Engineer: The target is the bacterial CRISPR-associated endoribonuclease Cas2 3.

Target sequence: MPYLIVTYDIAEERVNKVRKILKKYFMWVQNSVFEGEITEGKLLKCKLELEKVIDKEVDSVYFYSLENRLNYRKTVLGIEKEITGNIL

Starting minibinder: SPPPTPAEERRFRRFLRRAERYRDGADERDERIQALLAQAGSAETDAAILSELRTMIRLNHQALRSLKRALKDAKTPENRRQLVPLYEKALAM

In silico complex, binder last:
């Protein structure tokens, strides 16, 4: 069962709804950070609930799944901004 | 386009410095993780690695949020260019 660290960058008008969803699936650790073990089925349910609330054009939810003590894998729900094209 | 106001420049510098501090903190946590990985594995070192990783991820995302705020007030190409290396490092993590 994967262990995830979840963090997010969500607009103020939606952030309370996102926190409410995340509290159903993960433990709050600190500001904008949740974590815990989750089944793949419950992770899918969590992502589907988040998709109904977030604006994928501007909001981001990051999932870091820990595979072992040596590595982790990042996935993103929403936008992950490319910096060079957006700044220059 | 018009030059930045003094308030825009102050906000830009404030959030840039904040992003720099958050990235420095994340780098320090990465160094601690590498030192722990060099030790023999145990339940205690695994717990310490996880604790440092949580903090490193949090600091990195605080840096990203600070950079986003600095970008809103980065009205000159020079100010925007100052954000690039910090953004690139934070996104690569």
């Amino acid at each position: 069962m994967p262990y995830l660290i979840v963090t997010y960058d969500i607009a103020e008008e939606r952030v309370n709804k996102v926190r409410k969803i995340l509290k159903k699936y993960f433990m709050w650790v600190q500001n904008s950070v949740f974590e815990g073990e989750i089944t793949e089925g419950k992770l899918l349910k969590c992502k589907l609930e988040l998709e109904k609330v977030i604006d994928k054009e501007v909001d981001s939810v990051y999932f870091y799944s820990l595979e072992n003590r040596l590595n982790y894998r990042k996935t993103v729900l929403g936008i992950e901004k490319e910096i060079t094209g957006n700044i220059l | 386009s018009p030059p930045p106001t003094p308030a825009e420049e102050r906000r830009f510098r404030r959030f840039l410095r904040r992003a720099e501090r958050y990235r420095d903190g994340a780098d320090e946590r990465d160094e601690r993780i590498q030192a722990l990985l060099a030790q023999a594995g145990s339940a205690e070192t695994d717990a310490a690695i996880l604790s440092e990783l949580r903090t490193m991820i949090r600091l990195n995302h605080q840096a990203l949020r600070s950079l986003k705020r600095a970008l809103k007030d980065a009205k000159t190409p020079e100010n925007r260019r100052q954000l690039v290396p910090l953004y690139e490092k934070a996104l690569a993590m």

Analyst: All structures and changes in binding discussed here are computed, and none is confirmed by measurement.

Engineer: What does Leu83Pro do in the binder's third helix?

Analyst: The starting design has no reliably placed complex, so Leu83's contacts are unknown. The mutant scores below it and also lacks a reliable placement. Proline probably disrupts the helix.

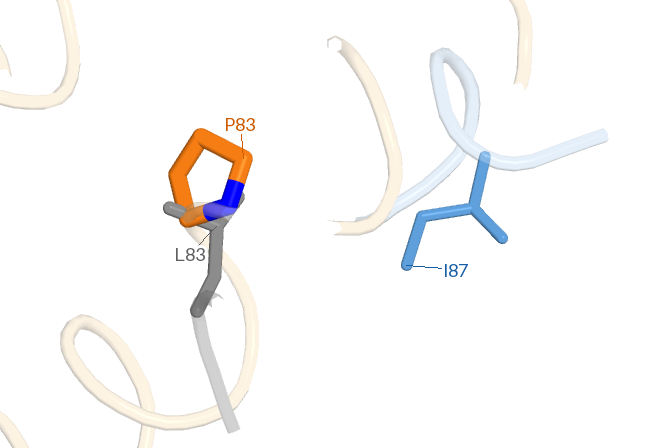
Leu83Pro near target Ile87, with the old side chain gray, the new one orange and target residues blue. Each close-up shows one of several predicted models, with close polar atoms joined by dashes; the text goes by what most predictions agree on, which may be fewer bonds.

Engineer: And Leu83Trp?

Analyst: It also underperforms the start in silico. There are no trustworthy contacts to explain why, though tryptophan may fit the binder's own fold poorly.

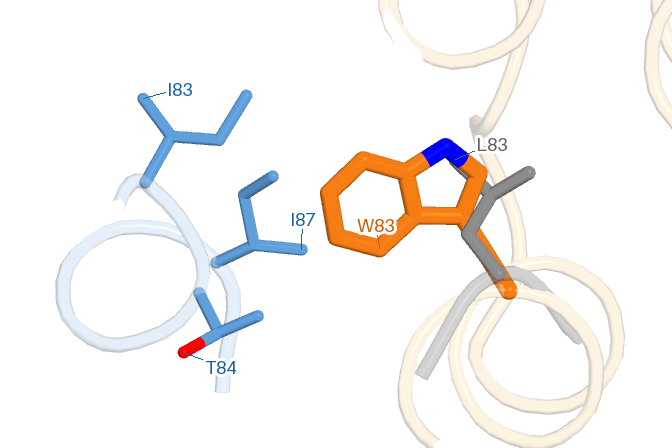
Leu83Trp with target Ile83, Thr84 and Ile87.

Engineer: What about His61Thr, in the second helix?

Analyst: His61's partners are likewise unknown. This mutant comes out ahead in the prediction and becomes the best design so far. A defined complex appears, with Thr61 against target Thr7, Ser32 and Val33. A small polar side chain may fit this sheet surface better than histidine's ring.

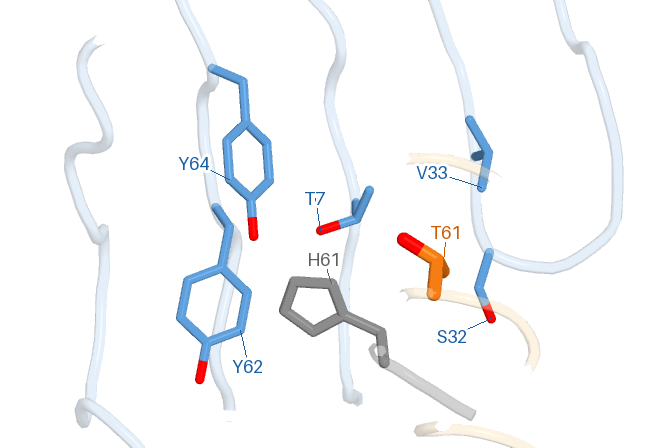
His61Thr with target Thr7, Ser32 and Val33.

Engineer: Building on that, how does Asp46Ala fare?

Analyst: Asp46, in the second helix, forms a salt bridge with target Arg69. The mutant scores far below the best design so far and loses its defined placement, suggesting that this charge pair anchors the helix.

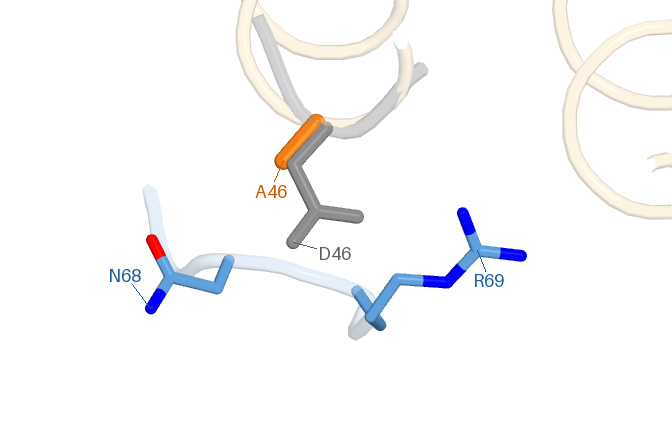
Asp46Ala overlaid on the earlier design's pose, with target Asn68 and Arg69.

Engineer: And Leu37Tyr, in the first helix?

Analyst: Leu37 rests against target Arg69. The mutant is predicted to bind more tightly, and the substitution is kept. Tyrosine retains that contact and hydrogen-bonds to target Asn71 and the backbone from Arg69 through Asn71, something leucine's side chain cannot do. The binder also shifts, gaining packing on target Ile5, Thr7 and Leu70 while its Arg54 and Arg58 lose contacts, so the benefit may be partly indirect.

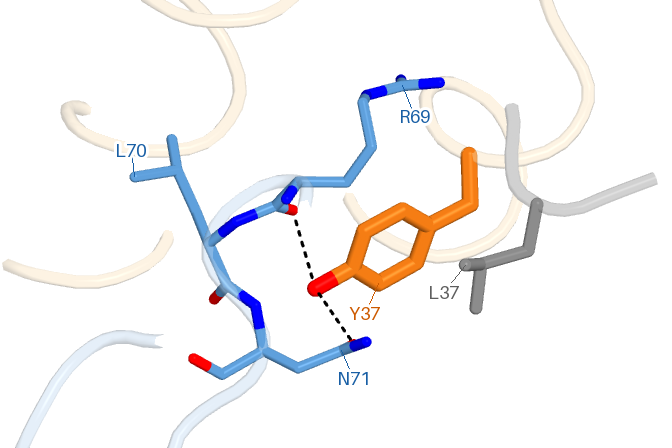
Leu37Tyr with target Arg69, Leu70 and Asn71.

Engineer: What happens with Leu53Phe?

Analyst: Leu53, in the second helix, sits against target Ile5 and Tyr72. The mutant comes out behind in the prediction. Phenylalanine additionally reaches target Leu66, but binder Tyr37 loses a hydrogen bond, and binder Ile49 and Thr61 lose packing. The larger ring seems to unsettle the surrounding interface.

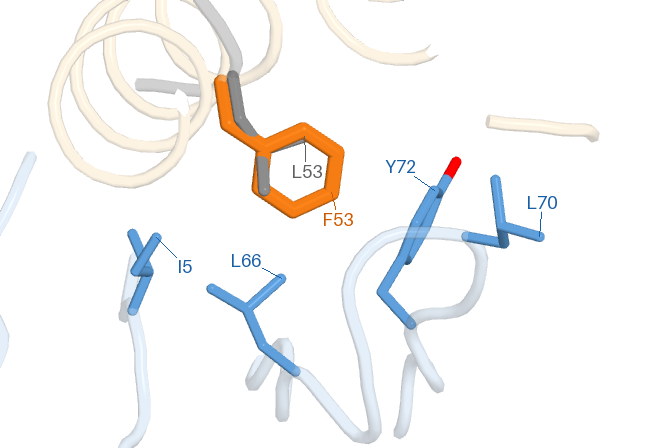
Leu53Phe with target Ile5, Leu66 and Tyr72.

Engineer: How about Leu91Ile, in the third helix?

Analyst: Leu91 touches target Glu80 and makes a backbone hydrogen bond to target Lys74. The mutant scores above the best design so far and replaces it. Isoleucine keeps both interactions and also meets target Lys81, perhaps because its branching suits that surface.

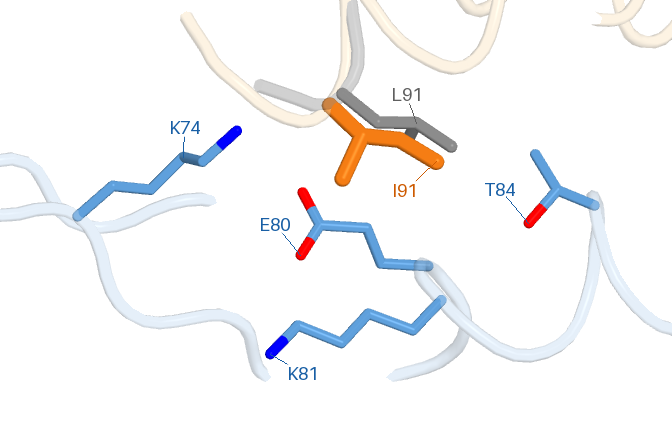
Leu91Ile with target Lys74, Glu80 and Lys81.

Engineer: What does Thr61Ile do?

Analyst: Thr61 now both packs against and hydrogen-bonds to target Thr7. The mutant underperforms by a wide margin in silico. Isoleucine touches target Thr7 and Val33, but the hydrogen bond disappears and the binder shifts, rearranging contacts along the second helix. Threonine's hydroxyl and modest size probably both matter.

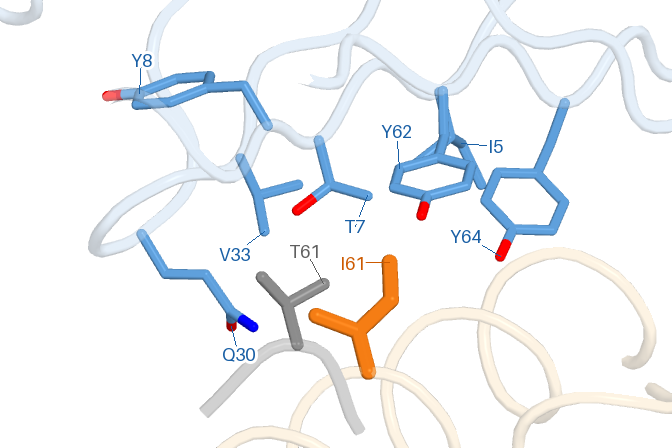
Thr61Ile with target Thr7 and Val33.

Engineer: And Leu83Arg?

Analyst: In the current complex, Leu83 only grazes target Ile87. The mutant is predicted to bind far more weakly and cannot be placed reliably. So slight a contact hardly explains that. With proline and tryptophan also behind, leucine may be supporting the binder's fold.

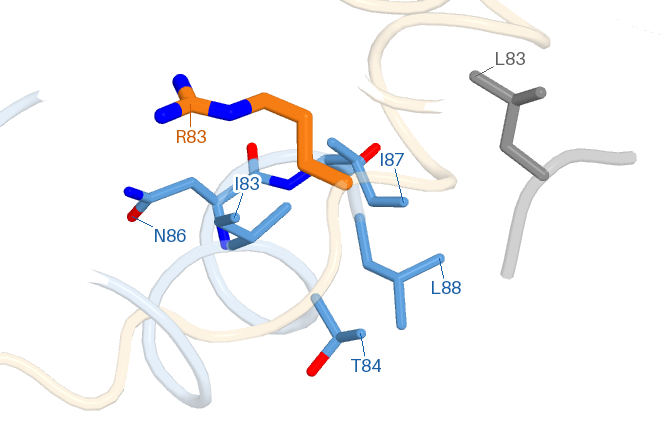
Leu83Arg overlaid on the earlier design's pose, with target Ile83, Thr84 and Ile87.

Engineer: What about Met93Glu, at the binder's tail?

Analyst: Met93 makes a backbone hydrogen bond to target Tyr72. This mutant falls far behind in the prediction, leaving no dependable complex. Charge may be unwelcome here, though the backbone contact does not show why.

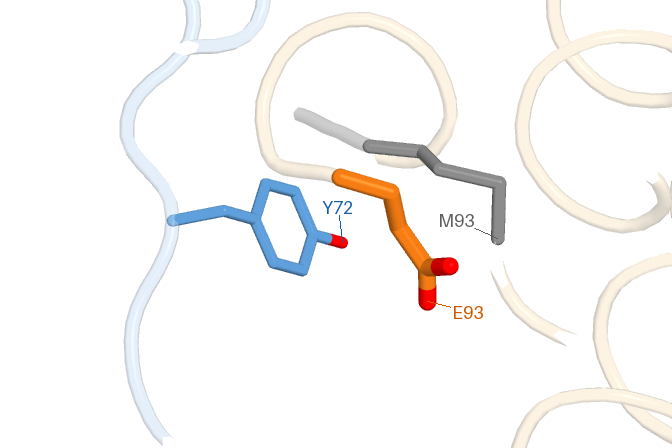
Met93Glu with target Tyr72.

Engineer: How does Lys68Arg fare, in the second helix?

Analyst: Lys68 forms a salt bridge with target Asp9 and a hydrogen bond to the backbone of target Val58. The mutant scores below the best design so far. Arginine keeps the bridge but trades Val58 for target Ser60 and Ile83, while binder Ile91 loses target Lys81. Lysine's shape appears to count alongside its charge.

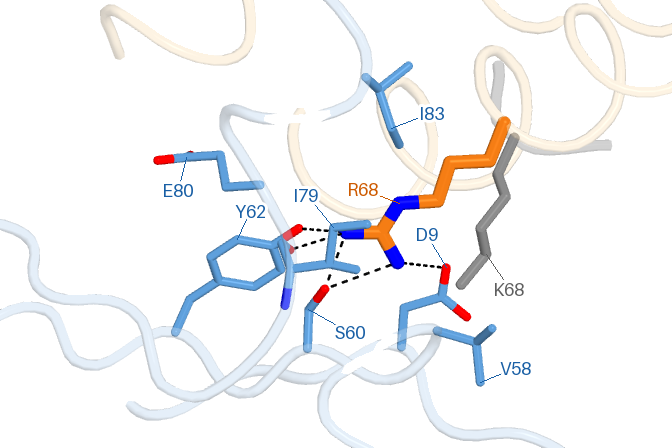
Lys68Arg with target Asp9, Val58, Ser60 and Ile83.

Engineer: And Arg80Val, in the third helix?

Analyst: Arg80 just brushes target Ile87. The mutant underperforms heavily in silico. Valine's contact is equally faint, but binder Leu71 loses target Ile87, and binder Tyr87 loses target Thr84. Valine is a poor helix former and may disturb how those residues are presented.

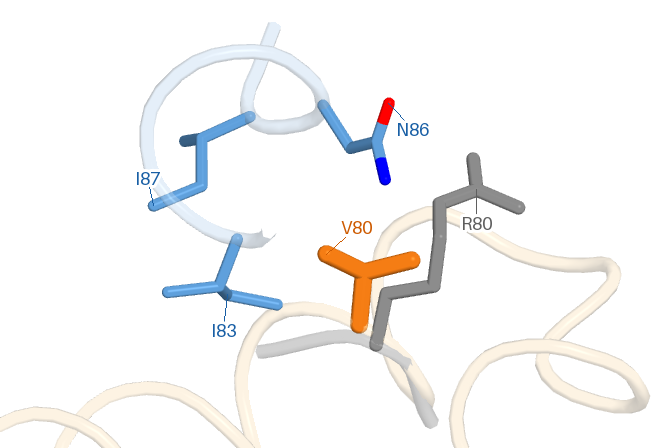
Arg80Val with target Ile83, Asn86 and Ile87.

Engineer: What does Tyr87Thr do in that helix?

Analyst: Binder Tyr87 lies across target Ile83, Thr84 and Ile87. The mutant scores about level, so tyrosine stays. Threonine reaches only target Ile83, but binder Lys68 gains contacts with target Ser60 and Ile83, which may compensate.

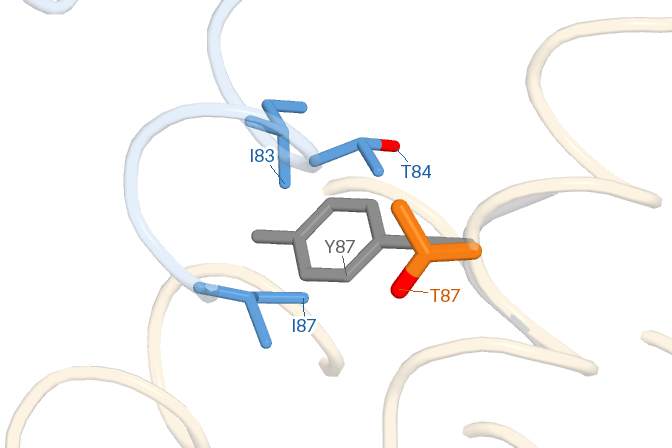
Tyr87Thr with target Ile83, Thr84 and Ile87.

Engineer: How about Arg65Phe, in the second helix?

Analyst: Arg65 leans on target Asp9 and forms a salt bridge with it. Predicted binding is weaker for the mutant. Phenylalanine preserves the packing but cannot pair with the charge, which is the likely cost.

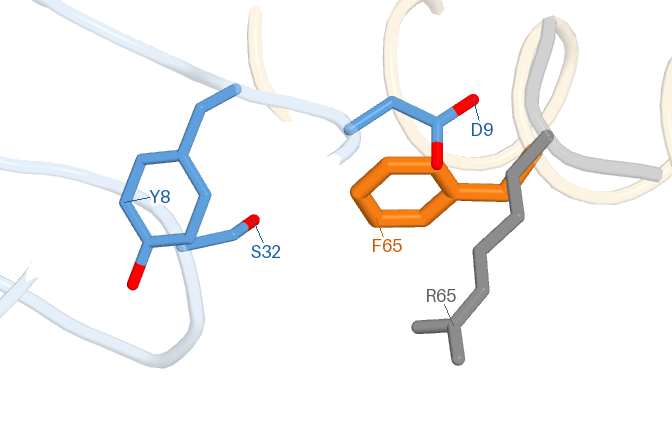
Arg65Phe with target Tyr8, Asp9 and Ser32.

Engineer: And Lys68Leu?

Analyst: Lys68 still links target Asp9 and the Val58 backbone. The mutant comes out far behind in the prediction, with no credible placement. Leucine can make neither polar interaction, which may explain why it costs more than arginine.

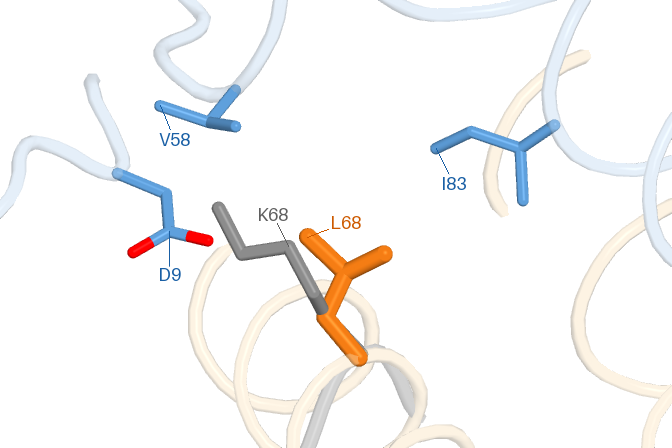
Lys68Leu overlaid on the earlier design's pose, with target Asp9, Val58 and Ile83.

Engineer: What happens with Met93Lys?

Analyst: Met93 has its backbone bond to target Tyr72. The mutant underperforms in silico, although lysine keeps that bond and adds another to target Tyr64. The contacts leave this unexplained, but methionine is preferred over both charged replacements.

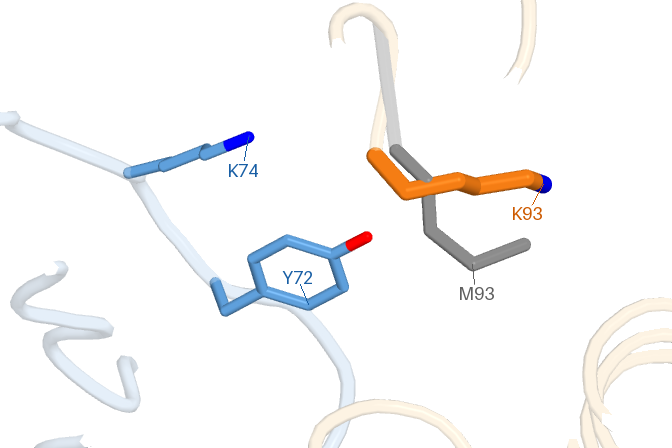
Met93Lys with target Tyr72 and Lys74.

Engineer: What about Arg58Trp, in the second helix?

Analyst: Arg58 sits against target Gln30 and Val33, hydrogen-bonding to Gln30. The mutant outperforms the best design so far in silico and is carried forward. Tryptophan covers the same residues and bonds instead to the backbone of target Asn31. Its broad, rigid ring probably packs better while still offering a hydrogen-bond donor.

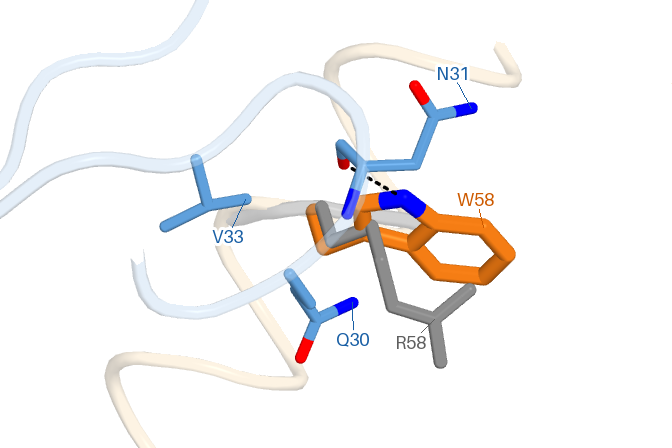
Arg58Trp with target Gln30, Asn31 and Val33.

Engineer: And Ile57Asn, next door?

Analyst: Ile57 nestles among target Ile5, Thr7 and Tyr64. The mutant is predicted to bind much more weakly, and its placement becomes uncertain. A polar amide is probably a poor match for this largely hydrophobic patch.

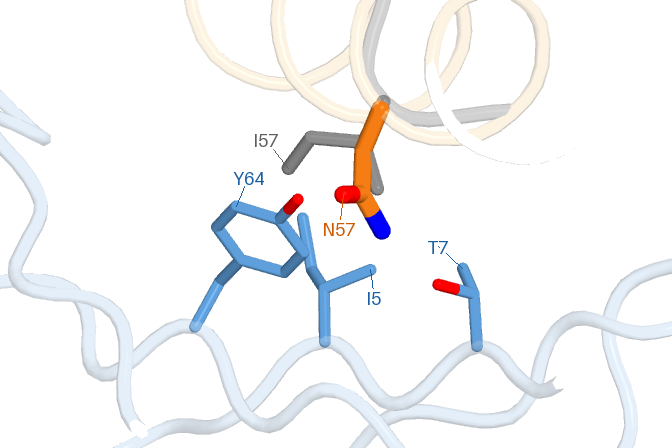
Ile57Asn overlaid on the earlier design's pose, with target Ile5, Thr7 and Tyr64.

Engineer: How does Leu64Pro fare?

Analyst: Leu64 presses against target Tyr62. The mutant scores far below the best design so far and yields no reliable complex. Proline likely both removes that packing and distorts the second helix.

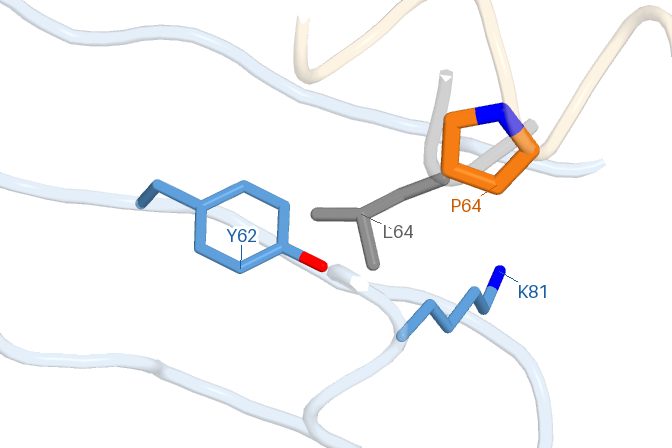
Leu64Pro with target Tyr62 and Lys81.

Engineer: Which design is best overall?

Analyst: The one combining Leu37Tyr, Arg58Trp, His61Thr and Leu91Ile. It scores far above the start, and its interface is predicted with confidence.

Its sequence: SPPPTPAEERRFRRFLRRAERYRDGADERDERIQALYAQAGSAETDAAILSELRTMIWLNTQALRSLKRALKDAKTPENRRQLVPLYEKAIAM

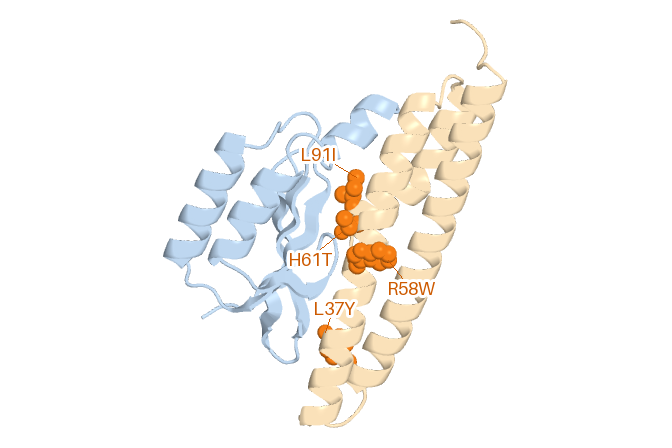
The final complex, with the target pale blue, the binder pale orange and side chains that differ from the start as orange spheres.

Engineer: What does this target want from a binder?

Analyst: The predictions favor a helix laid across the target's strands. Its hydrophobic face uses binder Leu53, Ile57 and Leu64 to cover target Ile5, Tyr62, Tyr64, Leu66 and Tyr72. Binder Thr61 supplies a small hydroxyl-bearing side chain for target Thr7, and binder Trp58 an aromatic donor beside target Asn31. Complementary charges surround this core: binder Asp46 for target Arg69, binder Arg54 for target Glu35, and binder Arg65 and Lys68 for target Asp9.

On the flanks, they favor binder Tyr37 bonding to the backbone of target Leu70, and branched Ile91 against target Glu80 and Lys81. Binder Leu71, Val84 and Tyr87 cover the target's C-terminal segment, although position 87 tolerates threonine.

They disfavor prolines in the helices, losing the salt bridges to target Asp9 or Arg69, extra bulk at binder positions 53 or 61, a polar residue at 57 and charge at 93. Binder Arg80 and Leu83 also appear worth keeping, despite their scant contact with the target.